Nanobody mutations at a mixed polar and hydrophobic surface

How can a binder cover exposed hydrophobic side chains while satisfying the charges that lie among them? This site on a CENP-V/GFA domain-containing protein poses that problem, with phenylalanines, valines, a methionine and a tryptophan interspersed with arginines and glutamates. All structures and binding effects described here come from a computer model, not from measurement.

Target sequence: MGEEYKVCCDCGSVEATMYGVPRVTGICHCSDCRELRQVPFFQVVAYEEPNLKLTKGEDNVMGFQHPTKRMKRIFCKSCGETIYSTNGMNWKIVSQLLVKKSNDNELPEIMKPRAHFFYSSRVIDVNDNLPGKD

Starting nanobody: QVQLQESGGGLVQAGGSLRLSCAASGSISSLFLMDWDRQAPGKQRELVATIYGDGNINYADSVKGRFTISRDNAKNTVYLQMNSLKPEDTAVYYCNAYRFDEYRELVRYWGQGTQVTVSS

Predicted structure:
Amino acid sequence: MGEEYKVCCDCGSVEATMYGVPRVTGICHCSDCRELRQVPFFQVVAYEEPNLKLTKGEDNVMGFQHPTKRMKRIFCKSCGETIYSTNGMNWKIVSQLLVKKSNDNELPEIMKPRAHFFYSSRVIDVNDNLPGKD
Amino acid sequence: QVQLQESGGGLVQAGGSLRLSCAASGSISSLFLMDWDRQAPGKQRELVATIYGDGNINYADSVKGRFTISRDNAKNTVYLQMNSLKPEDTAVYYCNAYRFDEYRELVRYWGQGTQVTVSS
């Protein structure tokens, strides 16, 4: 049995559980991530659909399907915090920052970012040793 | 557009080793990542090992220390070296490749799979 990792929203009414190794971890600089999430880059933890489940408060979420992109955001109805979003392959994508916040400000080793994606589209330089800045 | 062909599976006794290969029909250095999944009868597919386009690697806990993923960009091939094999490693092993298209959407390519059977 693989390890389990949990995230929860600020109000505590919604929890999600992630099972095993994420398919992807990294830092995405693409314009979609920046614009749709209103951030300078997005720190990604991505799981395939069956490997992330709402395990508390599944009746207390709403979804927003972006009208022209395949992204759908799933967020807590009570506090508005996004729990995960989806892509066109139905992966479930969580912010690394939500993982840290839910786990005593620690990011599990398997969820640490492995690379930058779309670095040529960045709006801010990131000074780390991760690959993918070419 | 990318075609993947796995090879190197077979029957091996517990404690033994196998090396799987995944030959790609095009350059693998421009891919977002490649990985190996496996699926045992009656079970869901599980991620085994990942190699990103820039060479970073991730492993499932169940194989860490026993399996090694690597690649040869000149041969457009990714390898999975499997040591200290256990009966629980019995599965069909699939190679996957992922790239982003011009619209920044992920495109996945699957191989046909190669059977690994570990006898006790």

Each candidate is made from the best design so far and compared with it. Mutations are always in the binder, whose three recognition loops are CDR1, CDR2 and CDR3.

1. Q: Leu33 in CDR1 only grazes target Arg23 and Val24. What does L33Y do? A: It is predicted to be harmful, and the starting design stays. The model finds no reliable placement for this candidate, possibly because the aromatic ring needs more room than leucine.

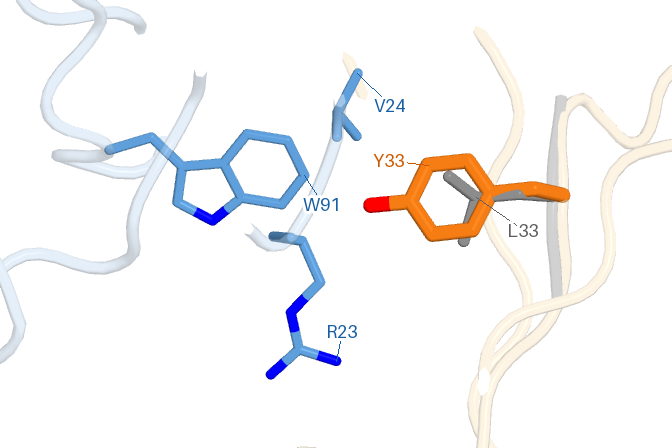
L33Y is overlaid on the earlier pose near target Arg23, Val24 and Trp91, with the old side chain gray, the new one orange and target residues blue. Only one of the repeated predictions is pictured each time, with dashes for its possible hydrogen bonds; a bond that most other predictions lack is treated as absent in the text.

2. Q: Tyr59 in CDR2 brushes target Val21. What follows from Y59H? A: The change is predicted to be harmless, but brings no clear gain and is not kept. Histidine makes the same faint contact, suggesting that this ring contributes little.

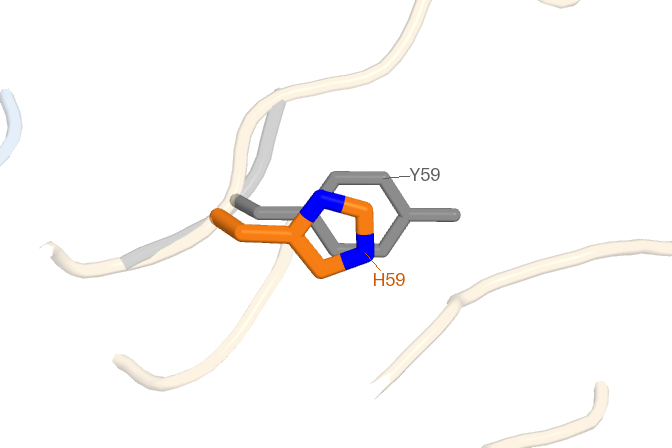
Y59H is shown with no target residue close enough to draw.

3. Q: Phe32 in CDR1 rests against target Val24 and Phe117. How does F32V fare? A: The predicted effect is strongly positive, and this becomes the best design so far. Val32 keeps only the Phe117 contact. Elsewhere, binder Ile57 gains a backbone hydrogen bond to target Arg114, binder Asn58 settles against target Val21 and Ile110, and binder Arg108 leaves target Met89. The smaller side chain may let CDR2 sit closer in this design.

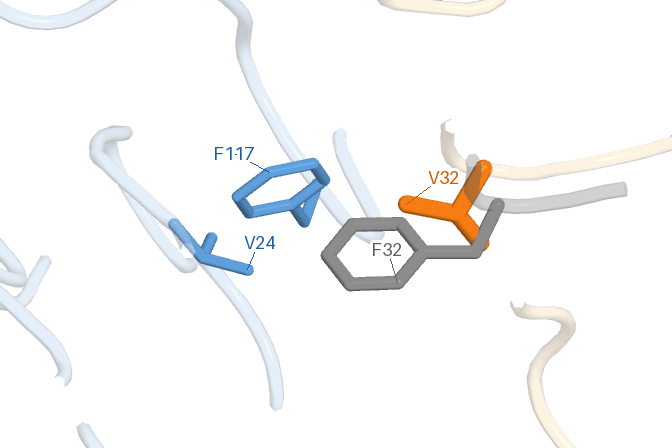
F32V is shown beside target Val24 and Phe117.

4. Q: Binder Leu33 now touches target Val24. In CDR2, Tyr52 lies against target Arg114 and Phe117 and hydrogen-bonds to the Thr25 backbone, while binder Asp54 meets target Pro131 and bonds to the Gly132 backbone. What about L33K+Y52T+D54H? A: The combination is predicted to be very harmful and is dropped. No dependable complex emerges. Threonine probably cannot span tyrosine's contacts, but any of these mutations could be responsible.

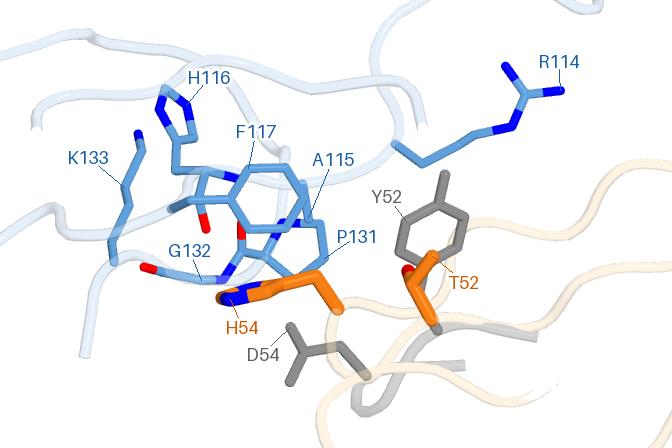
Y52T and D54H are overlaid on the earlier pose near target Arg114, Phe117, Pro131 and Gly132.

5. Q: Binder Tyr52 still meets target Thr25, Arg114 and Phe117. In CDR3, Leu106 covers target Met89 and Trp91, and binder Arg108 forms a salt bridge with target Glu48 near the like-charged Arg23. What does Y52R+L106I+R108Y do? A: Its predicted effect is strongly negative, so it is discarded. The binding mode becomes uncertain. Putting arginine beside target Arg114 and removing a salt bridge are both plausible costs.

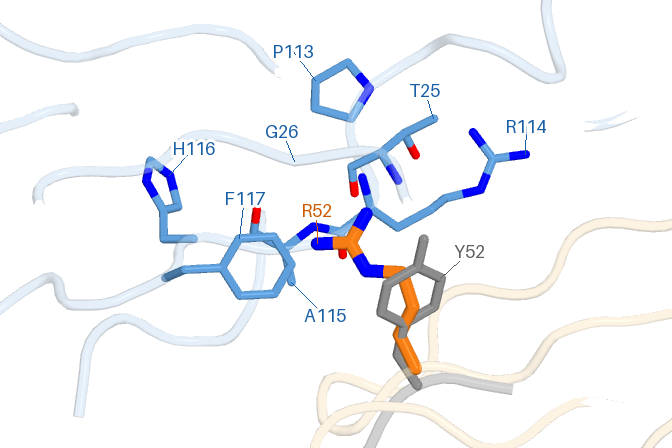
Y52R is overlaid on the earlier pose near target Thr25, Arg114 and Phe117.

6. Q: With Val32 in the binder, Tyr59 skims target Val21 and Ile110. What does Y59H do in this setting? A: It is again predicted to be harmless, with too little difference to be adopted. Histidine skims the same residues, as expected at the edge of an interface.

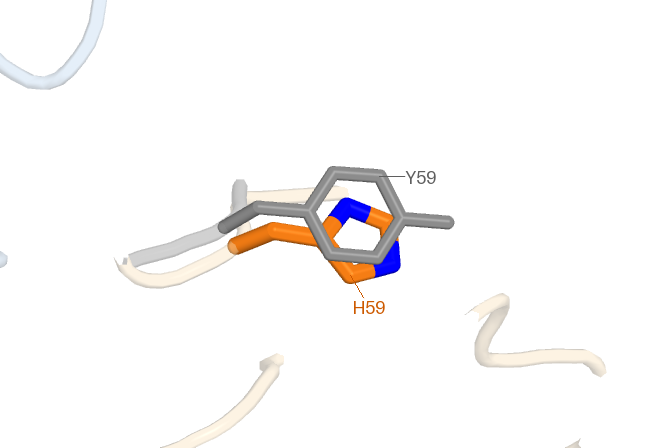
Y59H is shown without target residues, none being near enough.

7. Q: Ile57 in CDR2 hydrogen-bonds through its backbone to target Arg114. What comes of I57T? A: It is predicted to be helpful and joins F32V in the best design so far. Thr57 makes the same bond, so its contacts do not explain the gain. Threonine keeps a branched shape while being more polar, which might suit a side chain facing water.

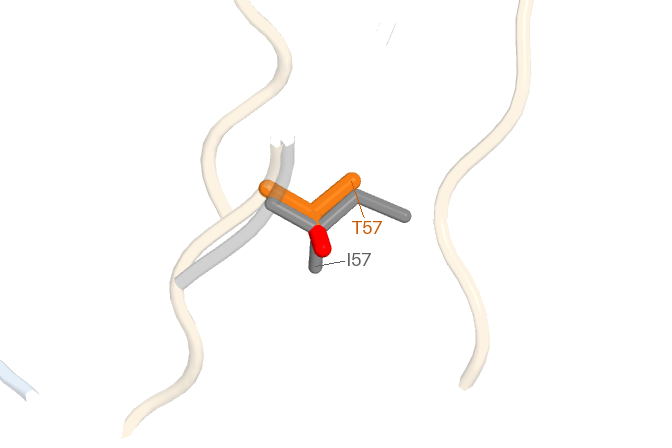
I57T is shown with no target residue within drawing distance.

8. Q: Asn58 in CDR2 nestles among target Val21, Ile110 and Arg114, hydrogen-bonding to Arg114 and the Ile110 backbone. In CDR3, Glu105 touches target Arg70 and bonds to the Gly88 backbone, while binder Leu106 covers target Met89 and Trp91. How does N58I+E105D+L106P fare? A: The predicted harm is large, and the candidate is dropped. It cannot be placed with confidence. Isoleucine lacks asparagine's polar amide, aspartate shortens the reach, and proline constrains the loop, so each could contribute.

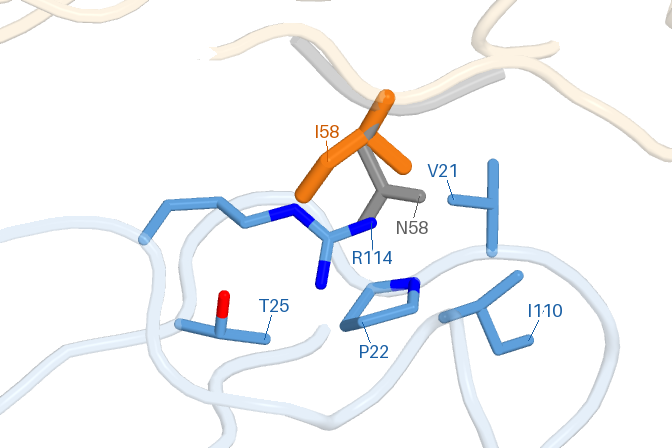
N58I is overlaid on the earlier pose near target Val21, Ile110 and Arg114.

9. Q: Binder Leu33 touches target Val24, Phe100 in CDR3 leans on target Phe117 and Phe118, and binder Arg108 pairs with target Glu48. What follows from L33I+F100V+R108K? A: This set is predicted to be very harmful and is not kept. The model gives no trustworthy arrangement. Charge and hydrophobic character are preserved, so shape or reach probably matters at one or more of these positions.

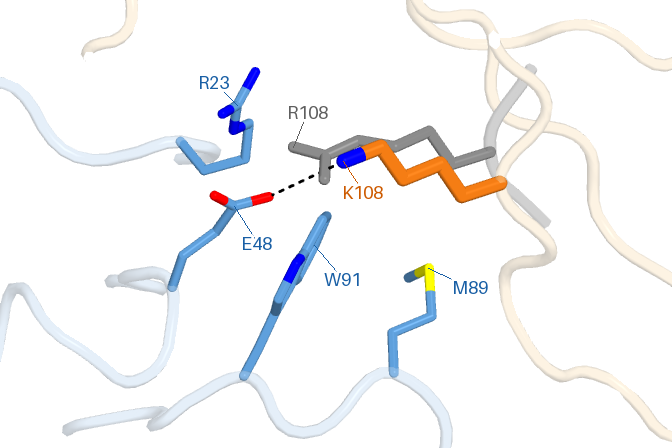
R108K is shown with target Arg23, Glu48, Met89 and Trp91.

10. Q: Tyr98 in CDR3 hydrogen-bonds to target Arg23 and touches Trp91. Binder Phe100 meets target Phe117 and Phe118, and binder Arg108 sits by target Glu48 and Arg23. What about Y98H+F100G+R108E? A: The predicted effect is strongly negative, and the best design so far stands. No convincing complex forms in the model. Lost aromatic surface or repulsion from target Glu48 could be the cause, but these cannot be separated here.

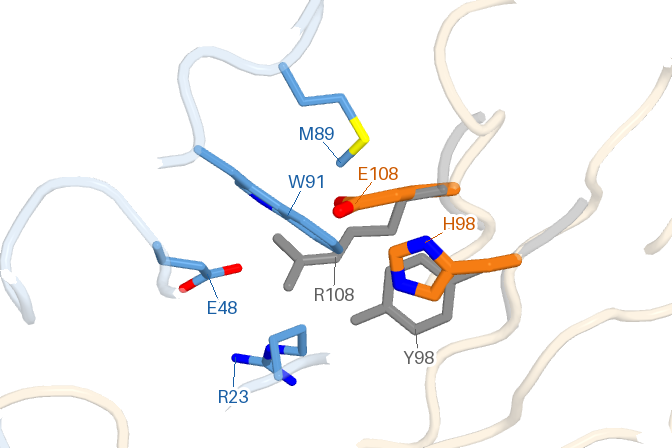
Y98H and R108E are overlaid on the earlier pose near target Arg23, Glu48, Met89 and Trp91.

11. Q: Binder Val32 touches target Phe117, Asp35 in CDR1 forms a salt bridge with target Arg23, and binder Tyr59 grazes target Val21 and Ile110. What does V32F+D35S+Y59H do? A: Together they are predicted to be helpful, and all are carried forward. Phe32 and His59 keep their predecessors' contacts, while Ser35 scarcely reaches target Arg23. Binder Arg45 gains a salt bridge to target Glu48, although it also nears target Arg23, and binder Asp37 nears target Glu48. Binder Phe100 loses target Phe117, and binder Glu105 loses its bond to target Gly88. Rearranged charges may account for the gain, but no single mutation can be credited.

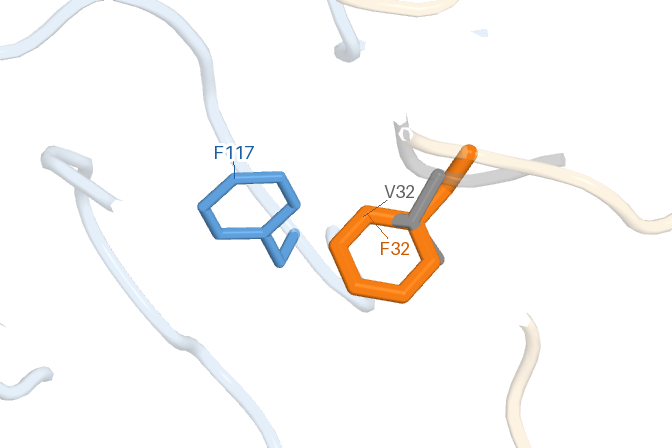
V32F is shown beside target Phe117.

12. Q: Binder Tyr98 now lies against target Arg23, Met89 and Trp91 and hydrogen-bonds to Glu48. How does Y98R fare? A: It is predicted to be very harmful, so tyrosine stays. The candidate has no reliable pose. Arginine could in principle pair with target Glu48, but losing the ring and adding positive charge beside target Arg23 probably outweigh that.

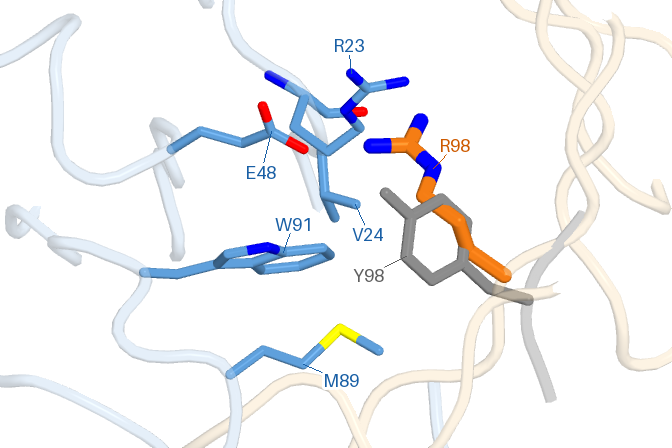
Y98R is overlaid on the earlier pose near target Arg23, Glu48, Met89 and Trp91.

13. Q: Binder Phe100 rests on target Phe118. What comes of F100W? A: The predicted effect is neutral, and phenylalanine is retained. Tryptophan meets the same partner, so its extra surface apparently finds little more to cover.

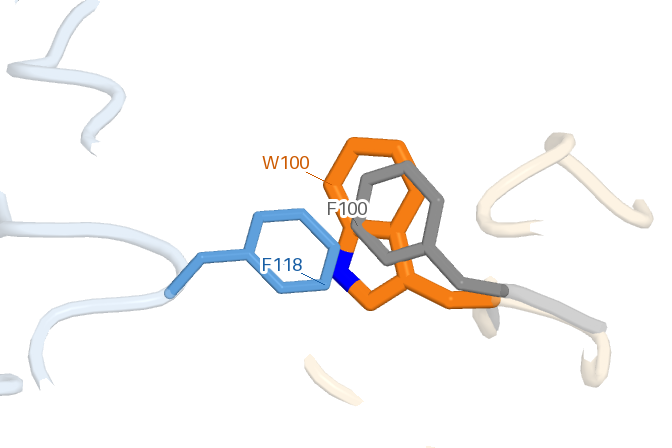
F100W is shown beside target Phe118.

14. Q: The binder's restored Phe32 touches target Phe117. What does F32L do? A: It is predicted to be harmless, without displacing the best design so far. Leucine keeps the contact, and binder Glu105 gains a salt bridge to target Arg70. An aromatic ring seems unnecessary here, and the benefit of a smaller residue may depend on its shape and the surrounding sequence.

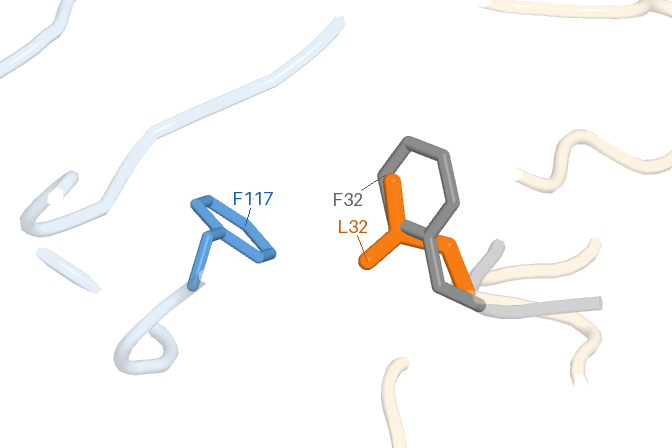
F32L is shown beside target Phe117.

15. Q: Binder Ser35 makes only glancing contact with target Arg23. What follows from S35R? A: A large negative effect is predicted, and serine stays. The model cannot settle on a binding mode. A long, positive side chain probably crowds and repels target Arg23, which neither aspartate nor serine would do.

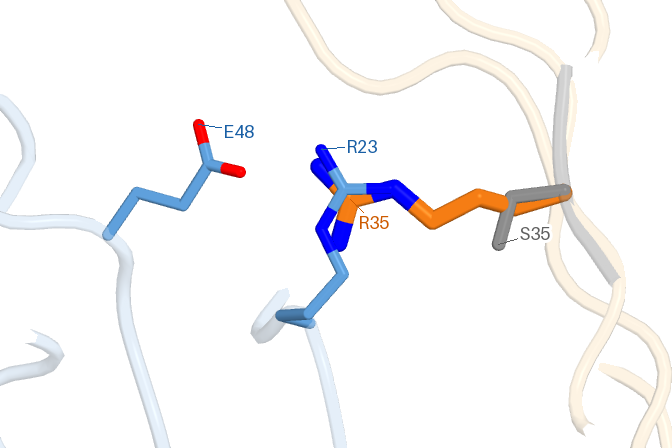
S35R is overlaid on the earlier pose near target Arg23 and Glu48.

16. Q: Binder Leu106 covers target Met89 and Trp91. How does L106I fare alone? A: The swap is predicted to be harmless, and is not adopted. Isoleucine covers both residues. Binder Ser35 gains a hydrogen bond to target Arg23, binder Asn56 and Arg104 pick up target Arg114 and Cys30 respectively, and binder Tyr98 loses target Met89. This tolerance suggests that the harm in candidate 5 comes mainly from its other mutations.

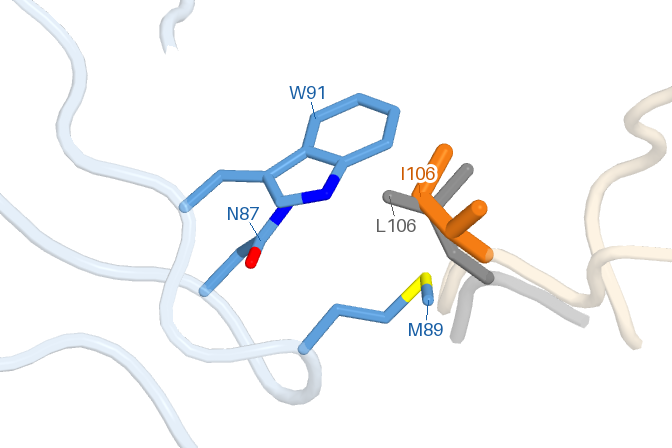
L106I is shown with target Asn87, Met89 and Trp91.

17. Q: Binder Arg108 pairs with target Glu48 and lies against Met89. What does R108S do? A: Its predicted effect is negligible, and arginine stays. Serine loses the salt bridge and just brushes target Met89, while binder Arg104 gains contact with target Cys30. The bridge seems dispensable in this design, perhaps because binder Arg45 also pairs with target Glu48.

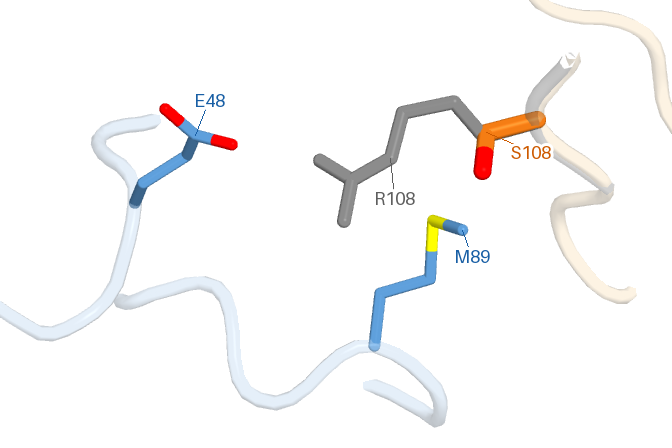
R108S is shown with target Glu48 and Met89.

The overall best is candidate 11, whose modelled interface is confident and whose predicted binding is far better than the starting design's. With position 32 back to phenylalanine, its net change is D35S+I57T+Y59H.

Final nanobody: QVQLQESGGGLVQAGGSLRLSCAASGSISSLFLMSWDRQAPGKQRELVATIYGDGNTNHADSVKGRFTISRDNAKNTVYLQMNSLKPEDTAVYYCNAYRFDEYRELVRYWGQGTQVTVSS

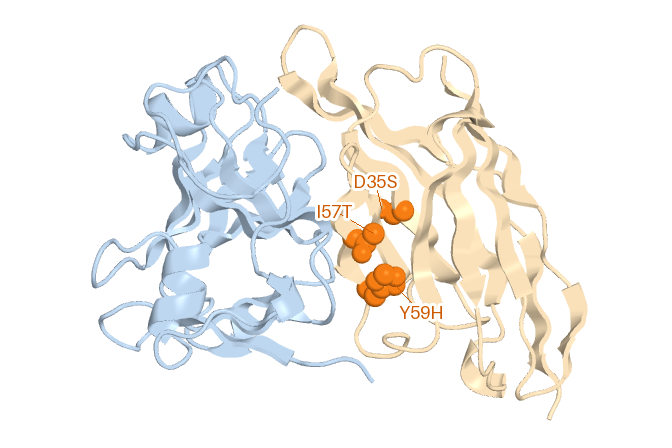
The final complex is shown with the target pale blue, the binder pale orange and side chains that differ from the start as orange spheres.

What does this target want from a binder? The predictions favor side chains that combine packing with hydrogen bonding: binder Tyr98 among target Arg23, Glu48, Met89 and Trp91, and binder Tyr52 and Asn58 around target Arg114. Of these, only Tyr98 is tested alone. They also favor hydrophobic cover, with phenylalanine, leucine or valine at binder position 32 for target Phe117, an aromatic ring at 100 for target Phe118, and leucine or isoleucine at 106 for target Met89 and Trp91.

In the binder's framework, Leu47 covers target Val21, while binder Asp37 and Arg45 offer opposite charges to target Arg23 and Glu48. The predictions prefer a small polar residue at binder position 35 and threonine at 57, and leave some freedom at 59 and 108. They argue against tyrosine at 33, arginine at 35 or 98, and replacing several well-engaged side chains at once.